Client: The target is Gp182, or possibly one domain of it, with this sequence: MSSEETTGMKEIALTVLGHTNFNYSYHGSLDSYVISDPDSGKIILAVARERVLDIEKDIRARRYHFEL

Where does the binder sit?

Consultant: On a largely helical surface that includes a short stretch of strand, some loop residues and the C-terminus. These structures and outcomes come from computation, not measurement, so real binding may differ.

Client: The starting antibody Fv, with heavy and light chains each numbered sequentially, is: VH: EVKLQQSGAELVKPGASVKLSCTASGFTVTDHFMHWVKQRPGQGLEWIGRINRYLNLLKYDPKFQGKATITVDMYSNIAYLRLTSLTSEDTAVYYCGRMYTDSEGDLWGAGTTVTVSS VL: DIELTQSPSSVPVTLGESVSISCRSSTSVPLYYGKSTLYWFLQRPGQSPQLLIYYASDRLSGVSDRFSGSGSGTDFTLRISRVEAGDFGVYYCLQRQGQLSTFGSGTKLEIK

Predicted starting complex, target first:
């Protein structure tokens, strides 16, 4: 993952999960960025690559308060 | 028009289960966190949990773990709350809600009254 | 366990007066880009809740500037200036921590 991709995924993690202390990876078979628990390795969140920019734009515009 | 339509009042017996519905119009329910909130008669608001079906994220307040099940049907655009092993403590109004943006605000259903009586 | 305790539990208020409502968290409220994830809702009699204040102090679009939120850490305040008839009801604070949300105990604003 590039530094830009990692930063975008950390912004998503902070917004929807409340912190950024996770493992971040790209899974080609899913064409998705994956956030996983650093201790157990369990996948917590998978975001399709095509959706990451849309979510990041909404976060940058401060459109999400509580991410309902 | 953007709205949430909740199902009608329920009168149920102790020990039964009930499934409440929250139908979204004007937006796609799977793209948002949908919340469920409980309010017992004369009491305050209690957060039950939330679901985002697209992100596959589901969280419950620990006191509702095992009592409540939150699901979404993406084809019908409905969020559900299932309550099991009903007792008098489950007698309440149940709200579904969506909080989204600083300019669009929050959106709530009118609530569904569940009455558990023997 | 996170607890949000509001005080007073009820407060009688005359139209045109100002009032302050307190919300105290058992744990420090998390920050999102430097802003507390603490929210204020109003529930008018017979109605669903509605959001007034997000991030402790930011008013939702369309909410009167008579509503003012402040505070940090564990202590938060909602101030209502020049109370109007539409302001009566029960006020709730709400805290987000991680994926969990917790409502406060509630403060009833009532006439007189």
């Amino acid at each position: 993952m590039s530094s830009e991709e990692t930063t975008g995924m950390k912004e998503i993690a902070l917004t929807v999960l409340g912190h950024t202390n996770f493992n971040y990876s790209y899974h080609g078979s899913l064409d998705s960025y994956v956030i996983s628990d650093p201790d157990s390795g369990k996948i917590i969140l998978a975001v399709a690559r095509e959706r990451v920019l849309d979510i990041e734009k909404d976060i940058r515009a401060r459109r999400y308060h509580f991410e309902l | 028009e953007v709205k949430l339509q909740q199902s009608g009042a329920e009168l149920v017996k102790p020990g039964a289960s009930v499934k409440l519905s929250c139908t979204a119009s004007g937006f796609t329910v799977t793209d948002h966190f949908m919340h469920w909130v409980k309010q017992r008669p004369g009491q305050g608001l209690e957060w039950i949990g939330r679901i985002n079906r697209y992100l596959n994220l589901l969280k419950y307040d620990p006191k509702f773990q095992g009592k409540a099940t939150i699901t979404v049907d993406m084809y019908s655009n409905i969020a559900y709350l299932r309550l099991t092993s009903l007792t008098s403590e489950d007698t309440a109004v149940y709200y579904c809600g969506r909080m989204y943006t600083d300019s669009e605000g929050d959106l709530w259903g009118a609530g569904t009254t569940v009455t558990v009586s023997s | 366990d996170i607890e949000l305790t509001q005080s007073p539990s009820s407060v009688p208020v005359t139209l045109g007066e100002s009032v302050s409502i307190s919300c105290r968290s058992s744990t420090s409220v998390p920050l999102y880009y430097g802003k507390s994830t603490l929210y204020w809702f109003l529930q008018r009699p017979g109605q669903s809740p509605q959001l007034l204040i997000y991030y402790a102090s930011d008013r939702l679009s369309g909410v009167s500037d008579r509503f003012s939120g402040s505070g940090s850490g564990t202590d938060f305040t909602l101030r209502i200036s020049r109370v109007e008839a539409g302001d009566f009801g029960v006020y709730y604070c709400l805290q987000r921590q991680g994926q969990l949300s917790t409502f406060g105990s509630g403060t009833k604003l009532e006439i007189k």

Is the light R96I design expected to keep, gain or lose binding?

Consultant: Likely to lose a great deal. Light R96, in CDR-L3, hydrogen-bonds to the backbone of target T15 and V16 and rests against F66. Isoleucine cannot donate those bonds, and no reliable complex emerges.

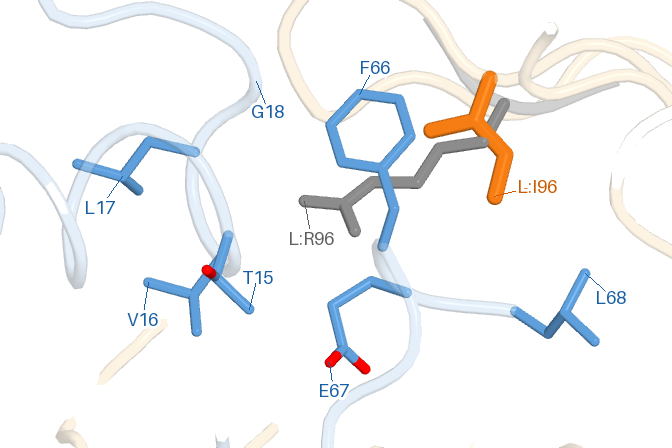
Light R96I near target T15, V16 and F66, with the old side chain gray, the new one orange and target residues blue. The close-ups each come from a single predicted structure, whose polar contacts are dashed; the discussion ignores those that don't recur across predictions.

Client: If we swap in light R96L, does the binder hold on any differently?

Consultant: Yes, its predicted hold is far weaker, with no dependable placement. Leucine might cover target F66, but it too leaves the backbone without a hydrogen-bond partner.

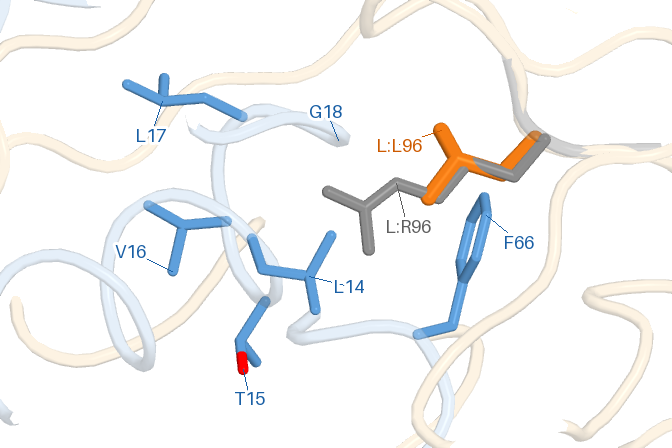
Light R96L overlaid on the earlier pose, near target T15, V16 and F66.

Client: What happens to binding with heavy M99L?

Consultant: Predicted binding stays put, so the lead is unchanged. Both side chains pack against target L68 from CDR-H3. A backbone hydrogen bond to L68 goes, while heavy Y100, heavy T101 and light Y32 gain contacts with target L68, E67 and F66, respectively. Either hydrophobic residue seems adequate.

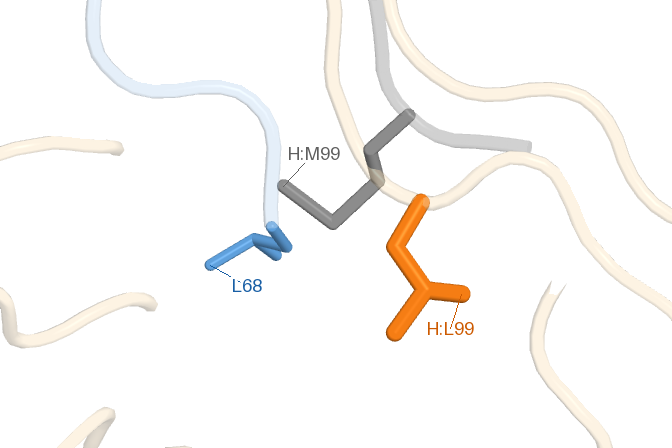
Heavy M99L beside target L68, with the old binder overlaid on the new pose.

Client: Should heavy Y100R keep, gain or lose binding?

Consultant: Likely to keep it, without displacing the current lead. The tyrosine only grazes target H65, whereas arginine forms a salt bridge with E67 and a hydrogen bond to the R63 backbone. Heavy D102 loses its contact with H65, which may offset the gain.

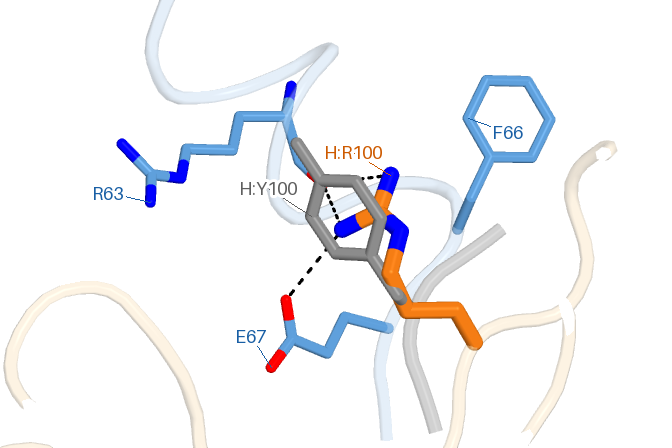
Heavy Y100R near target R63 and E67, with the old binder overlaid on the new pose.

Client: Does the hold change with heavy S103R and light Y33L together?

Consultant: Yes, it is predicted to weaken sharply. Heavy S103 has no consistent contact, while light Y33, in CDR-L1, lies against target L14. The variant finds no settled position; the added charge, the lost ring or both could be responsible.

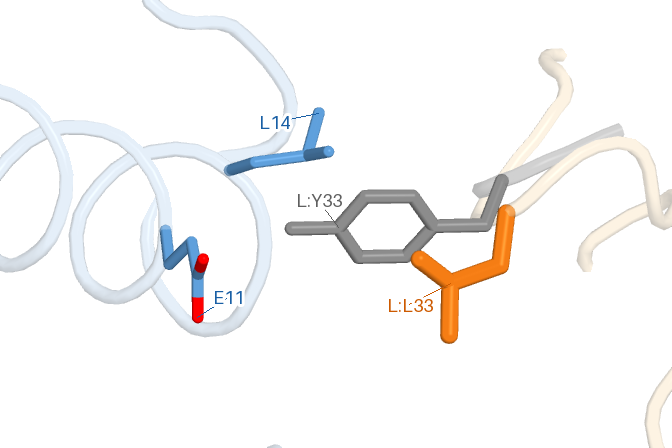
Light Y33L overlaid on the earlier pose, near target E11 and L14.

Client: What does light L60E do to binding?

Consultant: Predicted binding falls steeply, and the docking becomes uncertain. This CDR-L2 leucine makes no lasting contact with the target, so the contacts don't explain it.

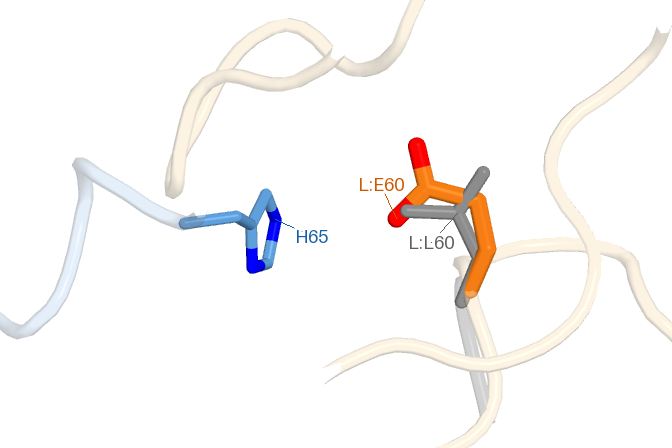
Light L60E overlaid on the earlier pose, with target H65.

Client: Would heavy R50L keep, gain or lose binding?

Consultant: Likely to lose much of it. Heavy R50, in CDR-H2, hydrogen-bonds to the target V16 backbone. Leucine cannot, and no convincing complex remains, which suggests this bond helps anchor the binder.

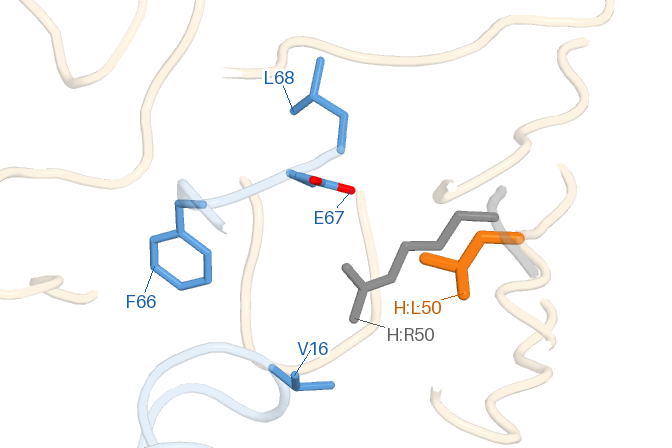
Heavy R50L near target V16, F66 and L68.

Client: If we swap in light R96W, is the hold any different?

Consultant: Yes, the modelled hold is much poorer, with no trustworthy pose. Tryptophan has a hydrogen-bond donor, but on a rigid ring. Taken with isoleucine and leucine, this suggests the target T15 and V16 backbone needs arginine's reach and donor geometry.

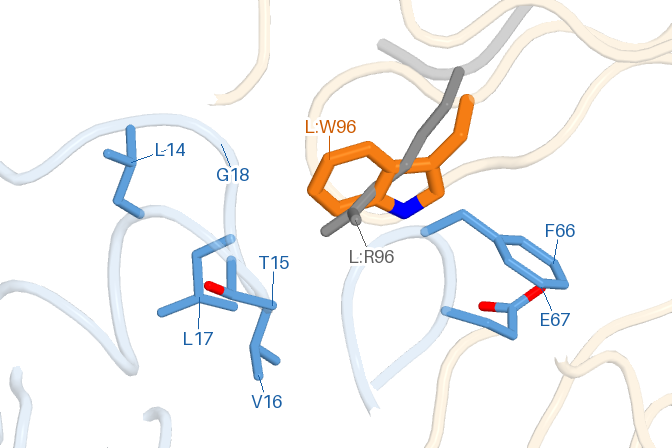
Light R96W near target T15, V16 and F66.

Client: What happens with light Q99A?

Consultant: Expected binding decreases greatly. The CDR-L3 glutamine lies against target L17, and the alanine design has no clear docking position. A methyl group is probably too short to cover that leucine.

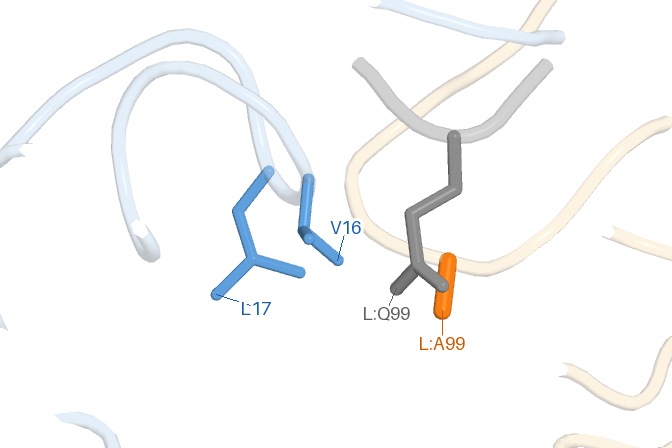
Light Q99A near target V16 and L17.

Client: Is heavy Y54F expected to keep, gain or lose binding?

Consultant: Likely to lose it heavily, along with any well-defined pose. Heavy Y54, in CDR-H2, packs against target R51. Phenylalanine keeps the ring, so the hydroxyl may matter, though that contact doesn't show why.

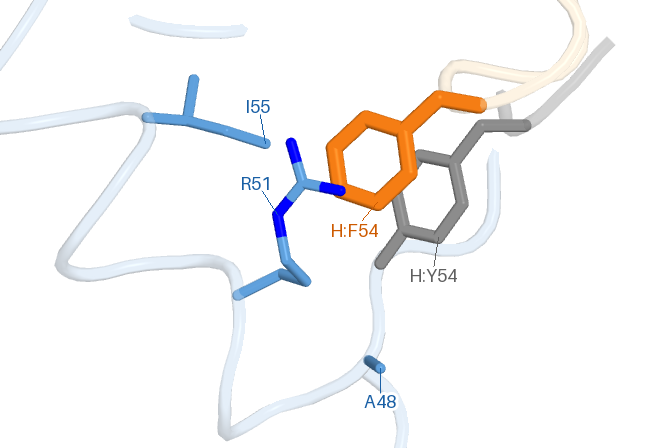
Heavy Y54F overlaid on the earlier pose, near target A48, R51 and I55.

Client: Does the binder hold on differently with heavy D102E?

Consultant: Yes, it is predicted to hold on better, and this becomes the current lead. The CDR-H3 aspartate touches target H65, while the longer glutamate has no stable partner. Heavy L55 gains contact with target F66, so the benefit may be indirect.

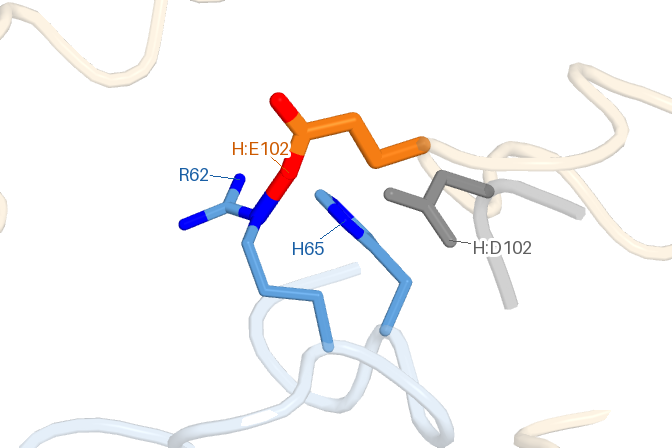
Heavy D102E with target R62 and H65.

Client: What happens to binding if we add heavy N52L?

Consultant: Predicted binding increases, and the mutation joins the current lead. The CDR-H2 asparagine only brushes target F66; leucine packs against it as heavy L55 gives up that contact. A nonpolar side chain plausibly suits the aromatic ring better than an amide.

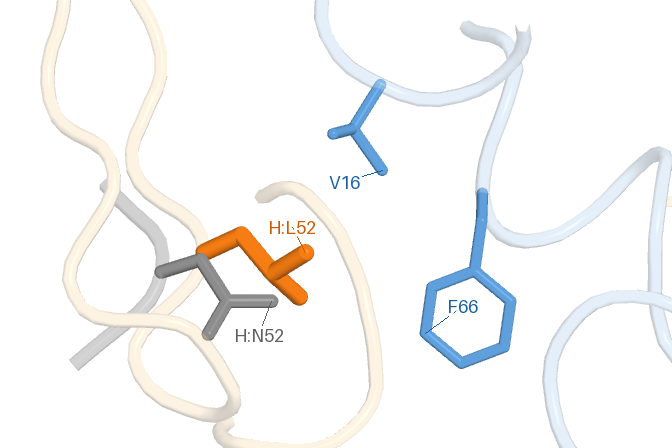
Heavy N52L near target V16 and F66.

Client: Should light Y39E keep, gain or lose binding?

Consultant: Likely to lose a lot, with no credible complex. In the current lead, this CDR-L1 tyrosine hydrogen-bonds to target E67 and packs against L68. Glutamate removes the ring and probably repels E67.

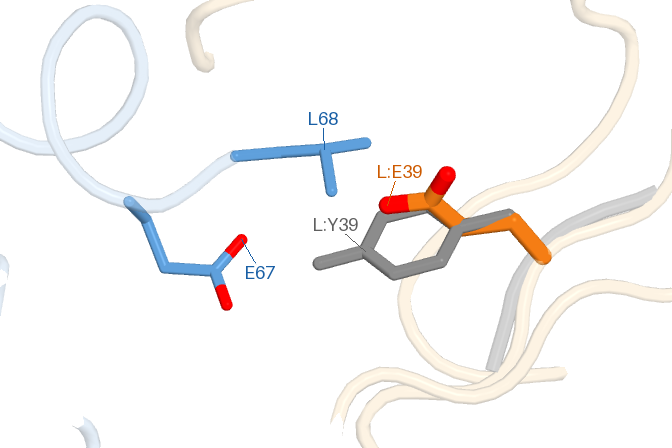
Light Y39E overlaid on the earlier pose, near target E67 and L68.

Client: If we swap in heavy E102L and light G98W, does the hold change?

Consultant: Yes, the predicted hold weakens, so neither is kept. Heavy E102 touches target Y64 in the current lead, as does the leucine replacing it. Light G98 skims target L17 and G18, while tryptophan packs against G18 and H19. Heavy L57 gains target I44, but heavy Y54 loses I55, and light Y32 loses L14 and shifts its T15 bond to the backbone. The new bulk may disturb the fit, though neither mutation can be singled out.

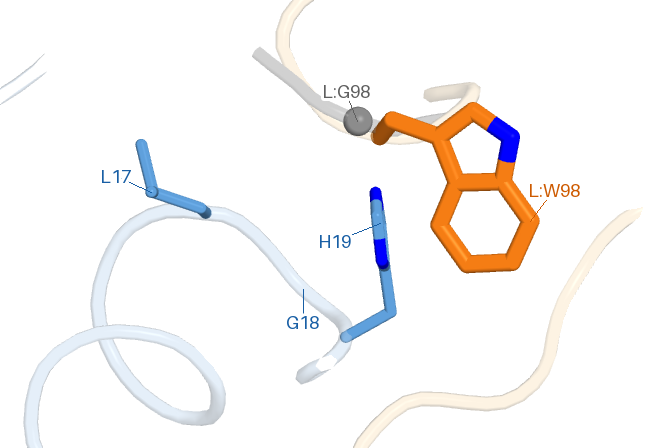
Light G98W near target L17, G18 and H19.

Client: What happens with heavy Y100R plus heavy E102D?

Consultant: Predicted binding increases, and both enter the current lead. Heavy Y100 packs against target Y64 and L68; arginine keeps Y64 and hydrogen-bonds to H65. The restored aspartate still touches Y64. Heavy D31 gains a salt bridge with target R62 and heavy L55 reaches L45, while heavy H35, Y54 and T101 lose packing contacts. Y100R alone is neutral in the starting design, so the gain may depend on the combination or on heavy L52.

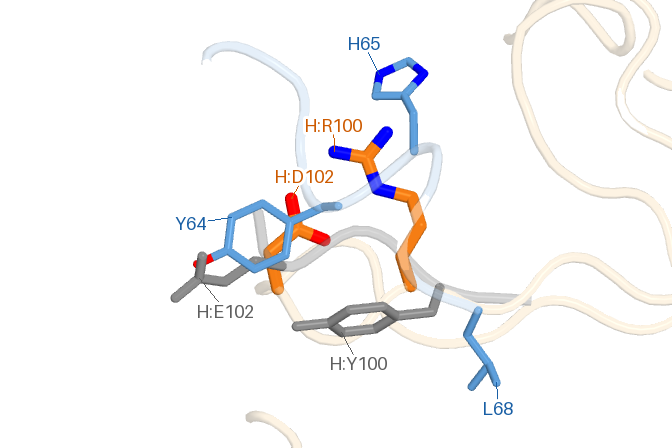
Heavy Y100R and E102D near target Y64, H65 and L68.

Client: Would heavy L55R keep, gain or lose binding?

Consultant: Likely to lose it badly, leaving no reliable pose. This CDR-H2 leucine nestles against target V16, L45 and I55. Arginine would probably bury a charge in that hydrophobic patch.

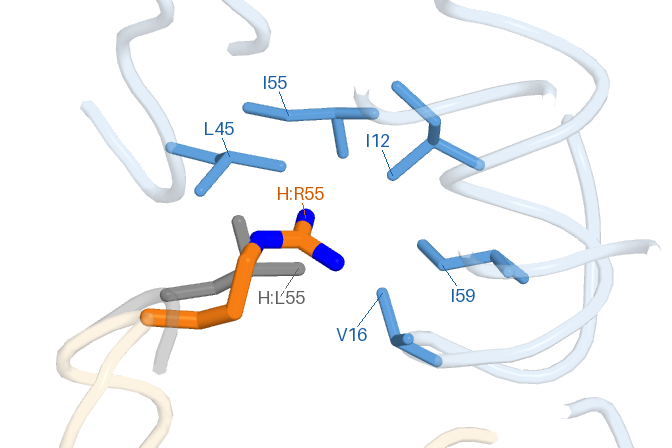
Heavy L55R overlaid on the earlier pose, near target V16, L45 and I55.

Client: Which design is best overall?

Consultant: The one carrying heavy N52L and Y100R, with heavy D102 back as it began. It has a confidently modelled interface and is predicted to bind far better than the start: VH: EVKLQQSGAELVKPGASVKLSCTASGFTVTDHFMHWVKQRPGQGLEWIGRILRYLNLLKYDPKFQGKATITVDMYSNIAYLRLTSLTSEDTAVYYCGRMRTDSEGDLWGAGTTVTVSS VL: DIELTQSPSSVPVTLGESVSISCRSSTSVPLYYGKSTLYWFLQRPGQSPQLLIYYASDRLSGVSDRFSGSGSGTDFTLRISRVEAGDFGVYYCLQRQGQLSTFGSGTKLEIK

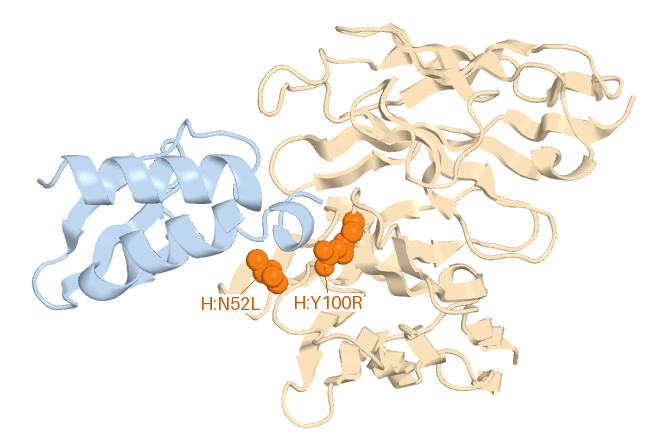
The final complex, with the target pale blue, the binder pale orange and side chains that differ from the start as orange spheres.

Client: So what does this target want from a binder?

Consultant: The predictions favor arginines at heavy 50 and light 96, bonding to the target backbone around T15 and V16. They favor hydrophobic cover: leucine at heavy 52 for target F66, leucines at heavy 55 and 57 for V16 and L45, and methionine or leucine at heavy 99 for L68. Light Q99 covers target L17, and light Y39 meets L68.

On the polar side, the favored design pairs heavy D31 with target R62, heavy Y54 with D58, and heavy R100 with H65, the last alongside heavy D102.

The predictions argue against hydrophobic replacements for the anchoring arginines, positive charge at heavy 55, glutamate at light 39 or 60, shortening light Q99, and removing the hydroxyl from heavy Y54.